Researcher: The target is Anaphase-promoting complex subunit 4-like WD40 domain-containing protein.

Target sequence: KLWLCWFLKIIVCTQIKKTGRTNYPELKPVQSINAHPSNCICIKFDPMGKYFATGSADALVSLWDVDELVCVRCFSRLDWPVRTLSFSHDGKMLASASEDHFIDIAEVETGDKLWEVQCESPTFTVAWHPKRPLLAFACDDKDGKYNSSREAGTVKLFGLPNDS

Starting minibinder: GLENMSPEELEALIAELEAQMDENEPIGMPLMFEYVELLAQIDEMEENGDDEEDIEAKWDELFAVQNQALPILARMVRIMAQERAARNQ

Structure prediction before any mutation:
């Protein structure tokens, strides 16, 4: 539902404008978060509906608790506008991609960097396998800024160790 | 679990989830319009230099609408997650 995503984006923007931030779970009192609501360009929901993540033009990825509408944490390792996000099938990992030459893979519950998957050109599509810890991504070299034509339009896979 | 459901059971679950979504959308969408209208009023009051006490009262109205909307929105998000999970079987 497009209007639902739009309304959530507006509420996020408004809450940040008025109060700076909602509560962080590990912080008391309420801390300000650098979520940039007017430039939120993508939103994705975790498979359980517990969280949603937003990506902004300011290169910030924000994780939000659905029920409380609080920003739980931010991921700031990208330097370019966040174009695409994907939660792993179990909701434990979040992949974020932009015009950076890497994909950030973070642990949702801690915010810790798990992996930095190198790309020779910008990644515009990331998607986790629906049942396995396997990430699909595609790099695009539309501007000719990158020398590797072999990666343009090619789908690649990154598999994480299975912790059984 | 979903993995134990027959195709007919999955289709029935998806239909029920879509019906629940249809029940929530007419409640949530008017609240969205009220929210947006209150935001526009706040922006106008700030541009006009209205009294801070009056502006703060308008913010209180906006947060009251937000509080009405959030449980509806959270429910709709969960319905979407459940429907997506059922369709991925």
């Amino acid at each position: 539902k497009l209007w639902l995503c739009w309304f959530l984006k507006i509420i996020v923007c408004t809450q940040i404008k008025k109060t700076g931030r909602t509560n962080y779970p590990e912080l008391k009192p309420v801390q300000s978060i650098n979520a940039h609501p007017s430039n939120c360009i993508c939103i994705k929901f975790d498979p359980m509906g517990k969280y949603f993540a937003t990506g902004s033009a300011d290169a910030l990825v924000s994780l939000w608790d659905v029920d409380e509408l609080v920003c739980v944490r931010c991921f700031s390792r990208l330097d370019w506008p966040v174009r695409t996000l994907s939660f792993s099938h179990d909701g434990k990992m979040l992949a974020s991609a932009s015009e950076d030459h890497f994909i950030d893979i973070a642990e949702v519950e801690t915010g810790d960097k798990l992996w930095e998957v190198q790309c020779e050109s910008p990644t515009f599509t990331v998607a986790w396998h629906p049942k396995r810890p396997l990430l699909a991504f595609a790099c695009d070299d539309k501007d000719g800024k990158y020398n590797s034509s072999r990666e343009a339009g090619t789908v690649k896979l990154f598999g994480l160790p299975n912790d059984s | 679990g979903l993995e134990n459901m027959s195709p007919e059971e999955l289709e029935a679950l998806i239909a029920e989830l879509e019906a629940q979504m249809d029940e929530n959308e007419p409640i949530g969408m008017p609240l969205m319009f009220e929210y947006v209208e209150l935001l526009a009023q706040i922006d106008e009051m700030e541009e006009n230099g209205d009294d801070e006490e009056d502006i703060e009262a308008k913010w209180d109205e906006l947060f009251a609408v937000q509080n009405q909307a959030l449980p509806i929105l959270a429910r709709m998000v969960r319905i979407m997650a459940q429907e997506r999970a059922a369709r991925n079987q």

Modeller: Every structure and binding effect discussed here is computed, and nothing has been measured.

Researcher: What happens with Gln20 to Arg and Val77 to Ile in the binder?

Modeller: The modelled interface improves, and this mutant becomes the parent. Position 20 has no lasting target contact either way. In the second helix, Ile77 keeps valine's contacts with target Phe45 and Val66 and also reaches Leu8, while binder Leu73 loses target Trp3. The extra carbon probably fills a hydrophobic space, though neither mutation is tested alone.

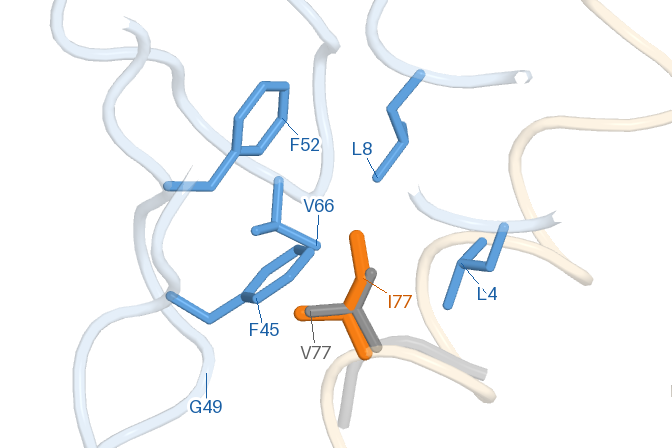
Val77 to Ile near target Leu8, Phe45 and Val66, with the old side chain gray, the new one orange and target residues blue. The close-ups each come from a single predicted structure, whose polar contacts are dashed; the text follows the consensus of the predictions, so the two can differ.

Researcher: And Leu73 to Tyr?

Modeller: The calculation strongly disfavors it. Leu73 lies against target Leu4 and Phe7, whereas the mutant cannot be placed reliably on the target. A rigid ring with a hydroxyl may be too bulky or polar for that spot.

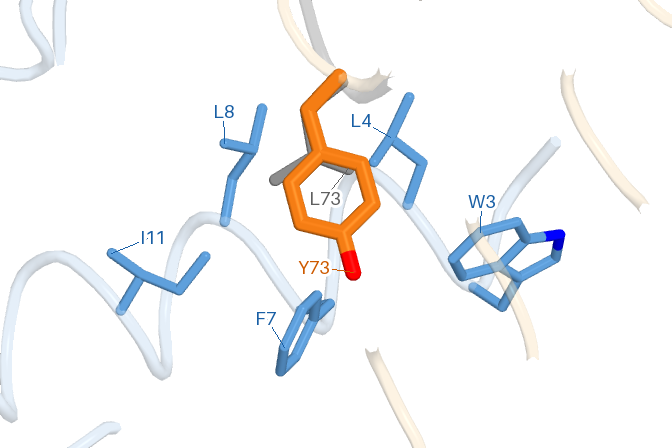
Leu73 to Tyr beside target Leu4 and Phe7.

Researcher: What about Tyr35 to Ile with Ala74 to Arg?

Modeller: The modelled interface deteriorates. From the first helix, Tyr35 spreads across target Phe7, Ile10, Ile11 and Thr14, while Ala74 grazes target Val66 and Asp67. The mutant's placement is uncertain. Isoleucine may cover too little surface, or arginine may crowd its site.

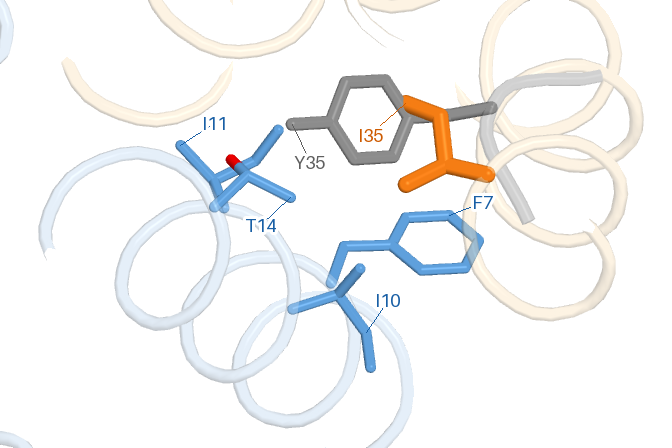
Tyr35 to Ile facing target Phe7, Ile10, Ile11 and Thr14.

Researcher: Take Glu25 to Asp, Tyr35 to Asn, Phe63 to Tyr and Ala74 to Lys together.

Modeller: That combination is heavily disfavored, with no dependable binding arrangement. In the parent, Glu25 forms a salt bridge with target Lys1 and rests on Trp3, and Phe63 leans on target Lys18. Aspartate shortens the acid's reach and asparagine removes Tyr35's ring, but any of these mutations could be responsible.

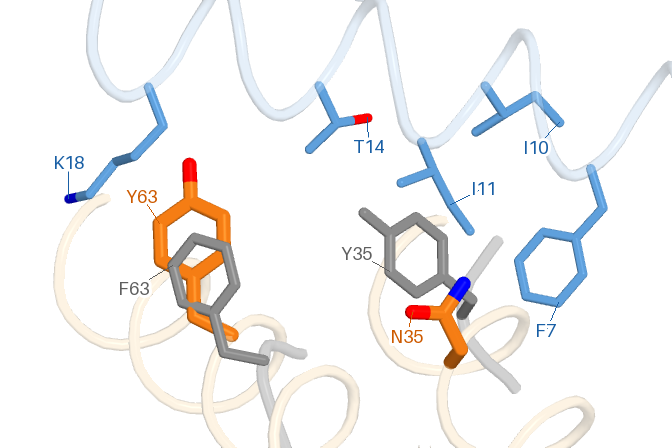
Tyr35 to Asn and Phe63 to Tyr, overlaid on the parent's pose near target Phe7, Ile11 and Lys18.

Researcher: How does Ala81 to Ser fare?

Modeller: The modelled interface deteriorates sharply. Ala81 just brushes the target loop from Asp46 to Gly49, and the serine mutant has no clear placement. Such light contacts don't explain so large a loss, although serine is more polar and less helix-friendly.

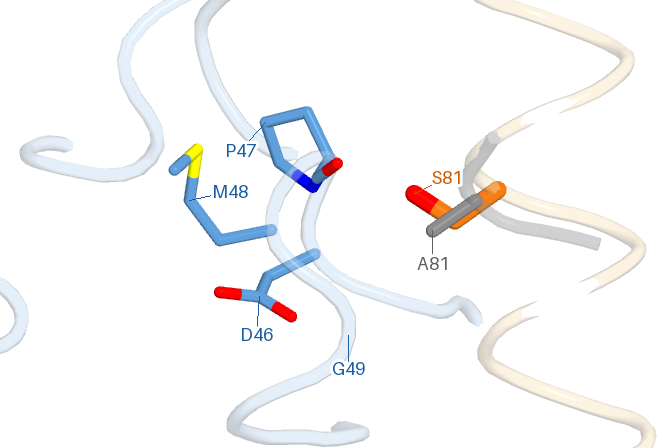
Ala81 to Ser, overlaid on the parent's pose beside target Asp46 to Gly49.

Researcher: Suppose we combine Glu25 to Asn, Met29 to Phe, Tyr35 to Ile and Arg78 to His.

Modeller: The calculation disfavors this by a wide margin, leaving the docking unresolved. It removes the charges behind the salt bridges from Glu25 to target Lys1 and from Arg78 to target Asp67. It also replaces Tyr35 and puts a stiff ring where flexible Met29 meets target Trp3. These effects cannot be separated.

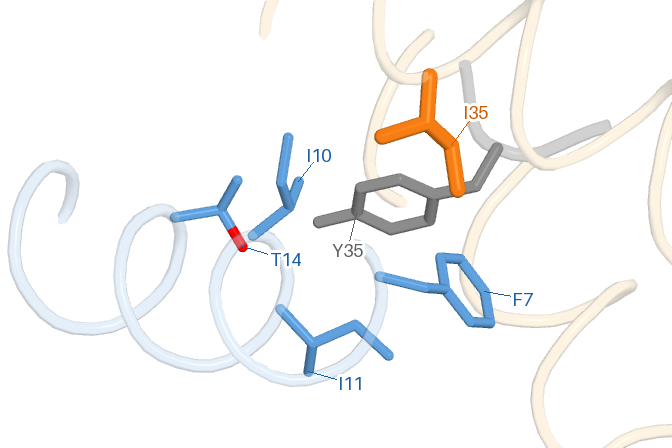
Tyr35 to Ile alongside target Phe7, Ile10, Ile11 and Thr14.

Researcher: What of Glu18 to Gln, Gly28 to Ala, Glu37 to Asp and Gln66 to Arg?

Modeller: The calculation favors them, and all pass into the parent. Gln66 lay against target Ile11 and Leu69. Arg66 instead rests on target Gln15 and hydrogen-bonds to it and to the backbone of Glu68 and Leu69, plausibly because its long side chain offers several donors. Ala28 settles against target Trp3, which glycine only skimmed. Positions 18 and 37 make no steady target contact, and binder Ala69 and Leu73 lose target Phe7 and Leu4, respectively. The gain belongs to the set as a whole.

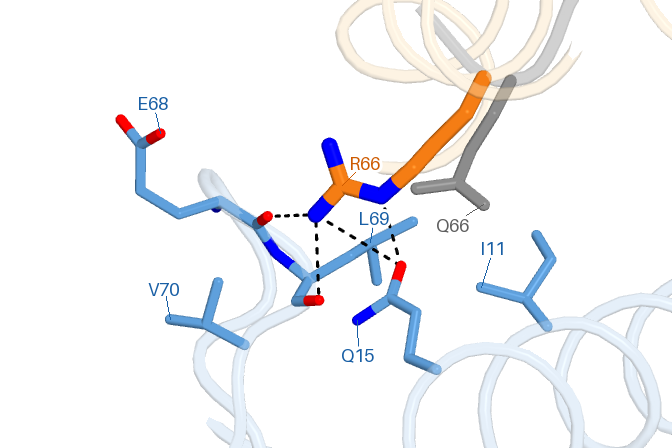
Gln66 to Arg among target Ile11, Gln15, Glu68 and Leu69.

Researcher: And Glu56 to Arg?

Modeller: This is strongly disfavored. Glu56 forms a salt bridge with target Lys18, and the mutant finds no reliable position. Reversing the charge presumably turns attraction into repulsion.

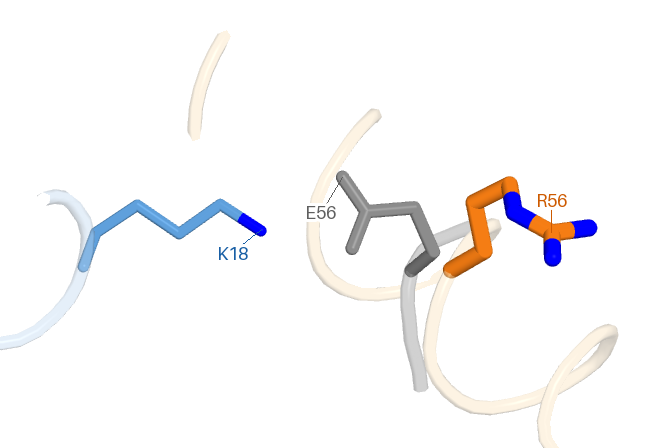
Glu56 to Arg, overlaid on the parent's pose near target Lys18.

Researcher: How about Val36 to Ala with Ala74 to Glu?

Modeller: Here the modelled interface deteriorates badly, and the fit becomes uncertain. Val36 lightly touches target Trp6 and Ile10, which alanine may not reach. Glu74 could crowd target Val66 or repel Asp67. Since mutants with positive residues there also lose, size might matter more than charge, but all carry other mutations.

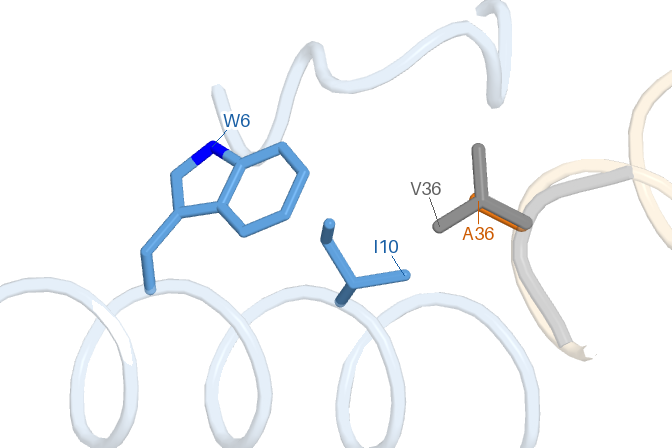
Val36 to Ala, overlaid on the parent's pose by target Trp6 and Ile10.

Researcher: What does Ile72 to Val do?

Modeller: It improves the modelled interface and joins the parent. Neither residue holds a contact with the target, but binder Arg78 gains a hydrogen bond to the backbone of target Gly49. A small shift of the helix is possible; the local contacts offer no explanation.

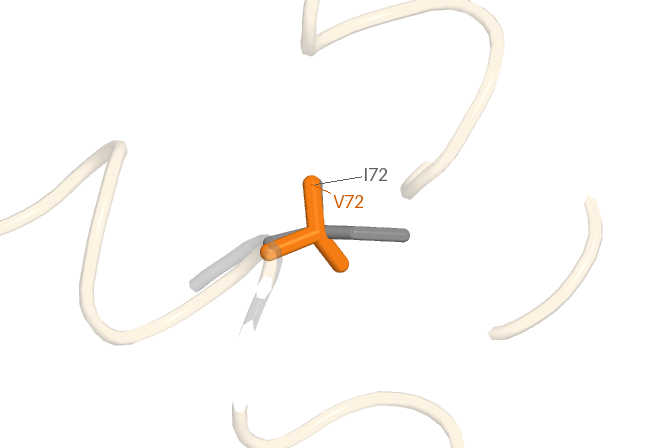
Ile72 to Val, with no target residue close enough to draw.

Researcher: And Tyr35 to Arg?

Modeller: The calculation strongly disfavors it and yields no trustworthy complex. With position 35 changed alone, this suggests that a flexible, charged side chain cannot replace the ring on the largely nonpolar patch of target Phe7, Ile10, Ile11 and Thr14.

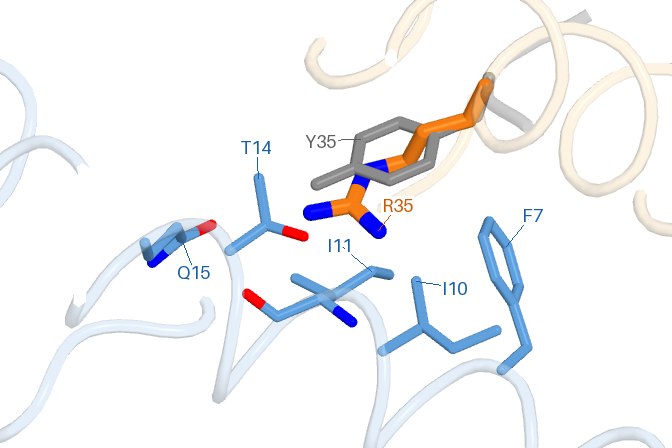
Tyr35 to Arg, overlaid on the parent's pose opposite target Phe7, Ile10, Ile11 and Thr14.

Researcher: Consider Met21 to Trp, Phe63 to Met, Arg66 to Gln and Met76 to Tyr.

Modeller: A large deterioration of the modelled interface follows, with placement in doubt. Bulky rings replace the methionines touching target Lys1 and Trp3, the ring against target Gln15 and Lys18 disappears, and the arginine that hydrogen-bonds to the target is gone. Earlier parents tolerate Gln66, so that reversal is unlikely to explain everything.

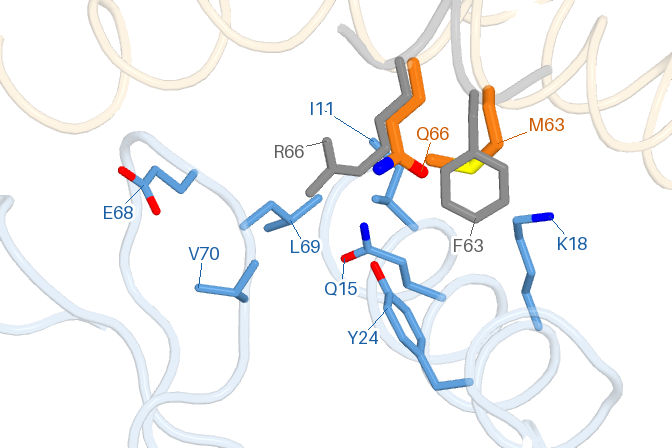
Arg66 to Gln and Phe63 to Met near target Gln15, Lys18, Glu68 and Leu69.

Researcher: What about Tyr35 to Leu with Asp43 to Trp?

Modeller: The pair is heavily disfavored and has no settled pose. Leucine keeps position 35 hydrophobic but lacks the broad aromatic face. Tryptophan removes an acid that sits just within reach of target Lys17. Either could matter, though the loss fits the other Tyr35 replacements.

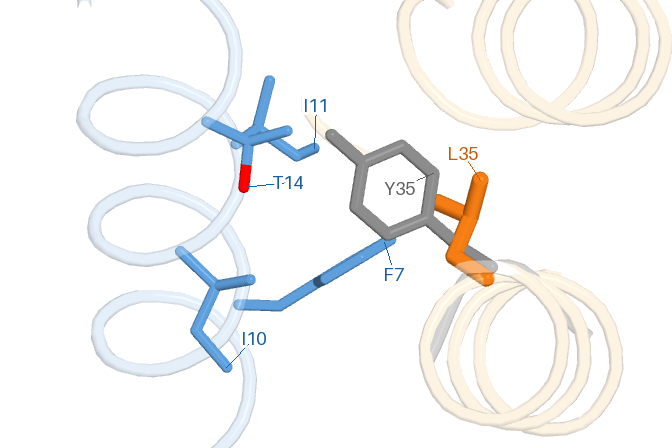
Tyr35 to Leu, overlaid on the parent's pose by target Phe7, Ile10, Ile11 and Thr14.

Researcher: How does Ala69 to Gly turn out?

Modeller: The calculation favors it, so it enters the parent. Position 69 has no steady target contact before or after. Elsewhere, binder Glu3, Met80 and Arg84 gain contacts with target Lys131, Cys5 and Phe45, respectively, while Tyr35 loses target Ile10 and Thr14. Glycine usually destabilizes helices, but here it may let the binder reseat.

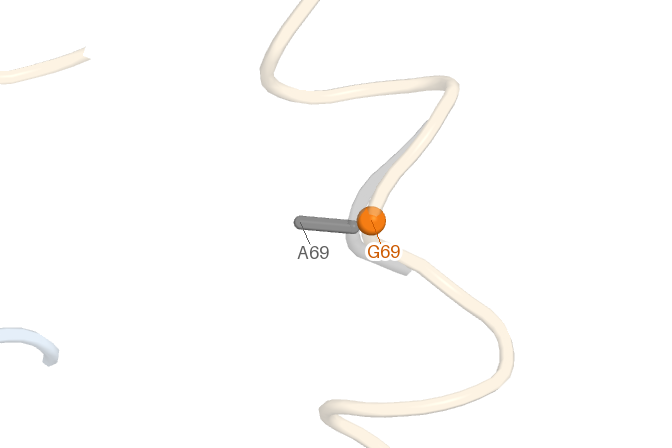
Ala69 to Gly, with no target residue near enough to show.

Researcher: And Ala81 to Asn?

Modeller: The modelled interface deteriorates greatly. Ala81 now skims target Phe45 and Asp46, and the mutant cannot be positioned with confidence. Like serine, asparagine is larger, more polar and less helix-friendly than alanine, and any of those properties might be the cause.

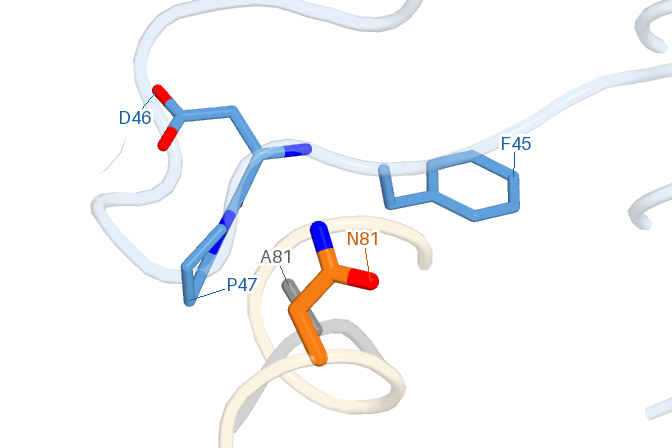
Ala81 to Asn, overlaid on the parent's pose next to target Phe45, Asp46 and Pro47.

Researcher: Which design comes out best overall?

Modeller: The parent carrying Glu18 to Gln, Gln20 to Arg, Gly28 to Ala, Glu37 to Asp, Gln66 to Arg, Ala69 to Gly, Ile72 to Val and Val77 to Ile. The calculation strongly favors it over the start and predicts its interface confidently.

Its sequence: GLENMSPEELEALIAELQARMDENEPIAMPLMFEYVDLLAQIDEMEENGDDEEDIEAKWDELFAVRNQGLPVLARMIRIMAQERAARNQ

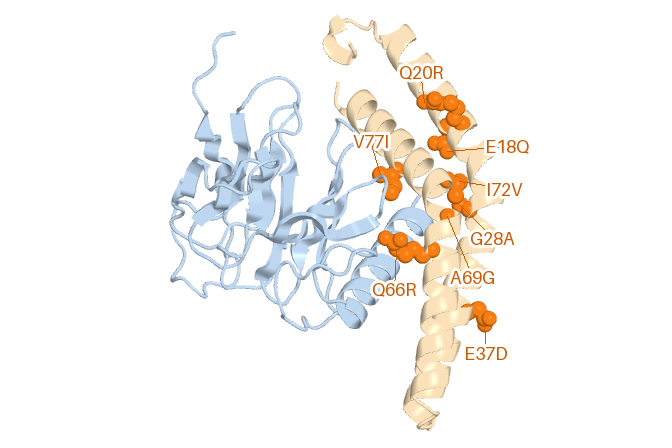
The final complex, with the target pale blue, the binder pale orange and side chains that differ from the start as orange spheres.

Researcher: So what does this target want from a binder?

Modeller: The predictions favor hydrophobic side chains along the target's helix: binder Met29, Met32 and Met76 around Trp3, an aromatic Tyr35 over Phe7 and Ile11, and Leu73 against Phe7. Binder Ile77 and Met80 extend that surface to target Phe45, while Trp59 and Phe63 flank target Lys18.

Around this core, the favored design pairs binder Asp22 and Glu25 with target Lys1, Asp43 and Glu46 with Lys17, and Glu56 with Lys18. Binder Arg66 donates hydrogen bonds to target Gln15 and nearby backbone, and Arg78 pairs with target Asp67. Many of these roles rest on modelled contacts alone.

The clearest things to avoid in the binder, according to the predictions, are arginine at 35 or 56, tyrosine at 73, and serine or asparagine in place of Ala81. With less certainty, they also favor keeping position 74 small and position 35 aromatic.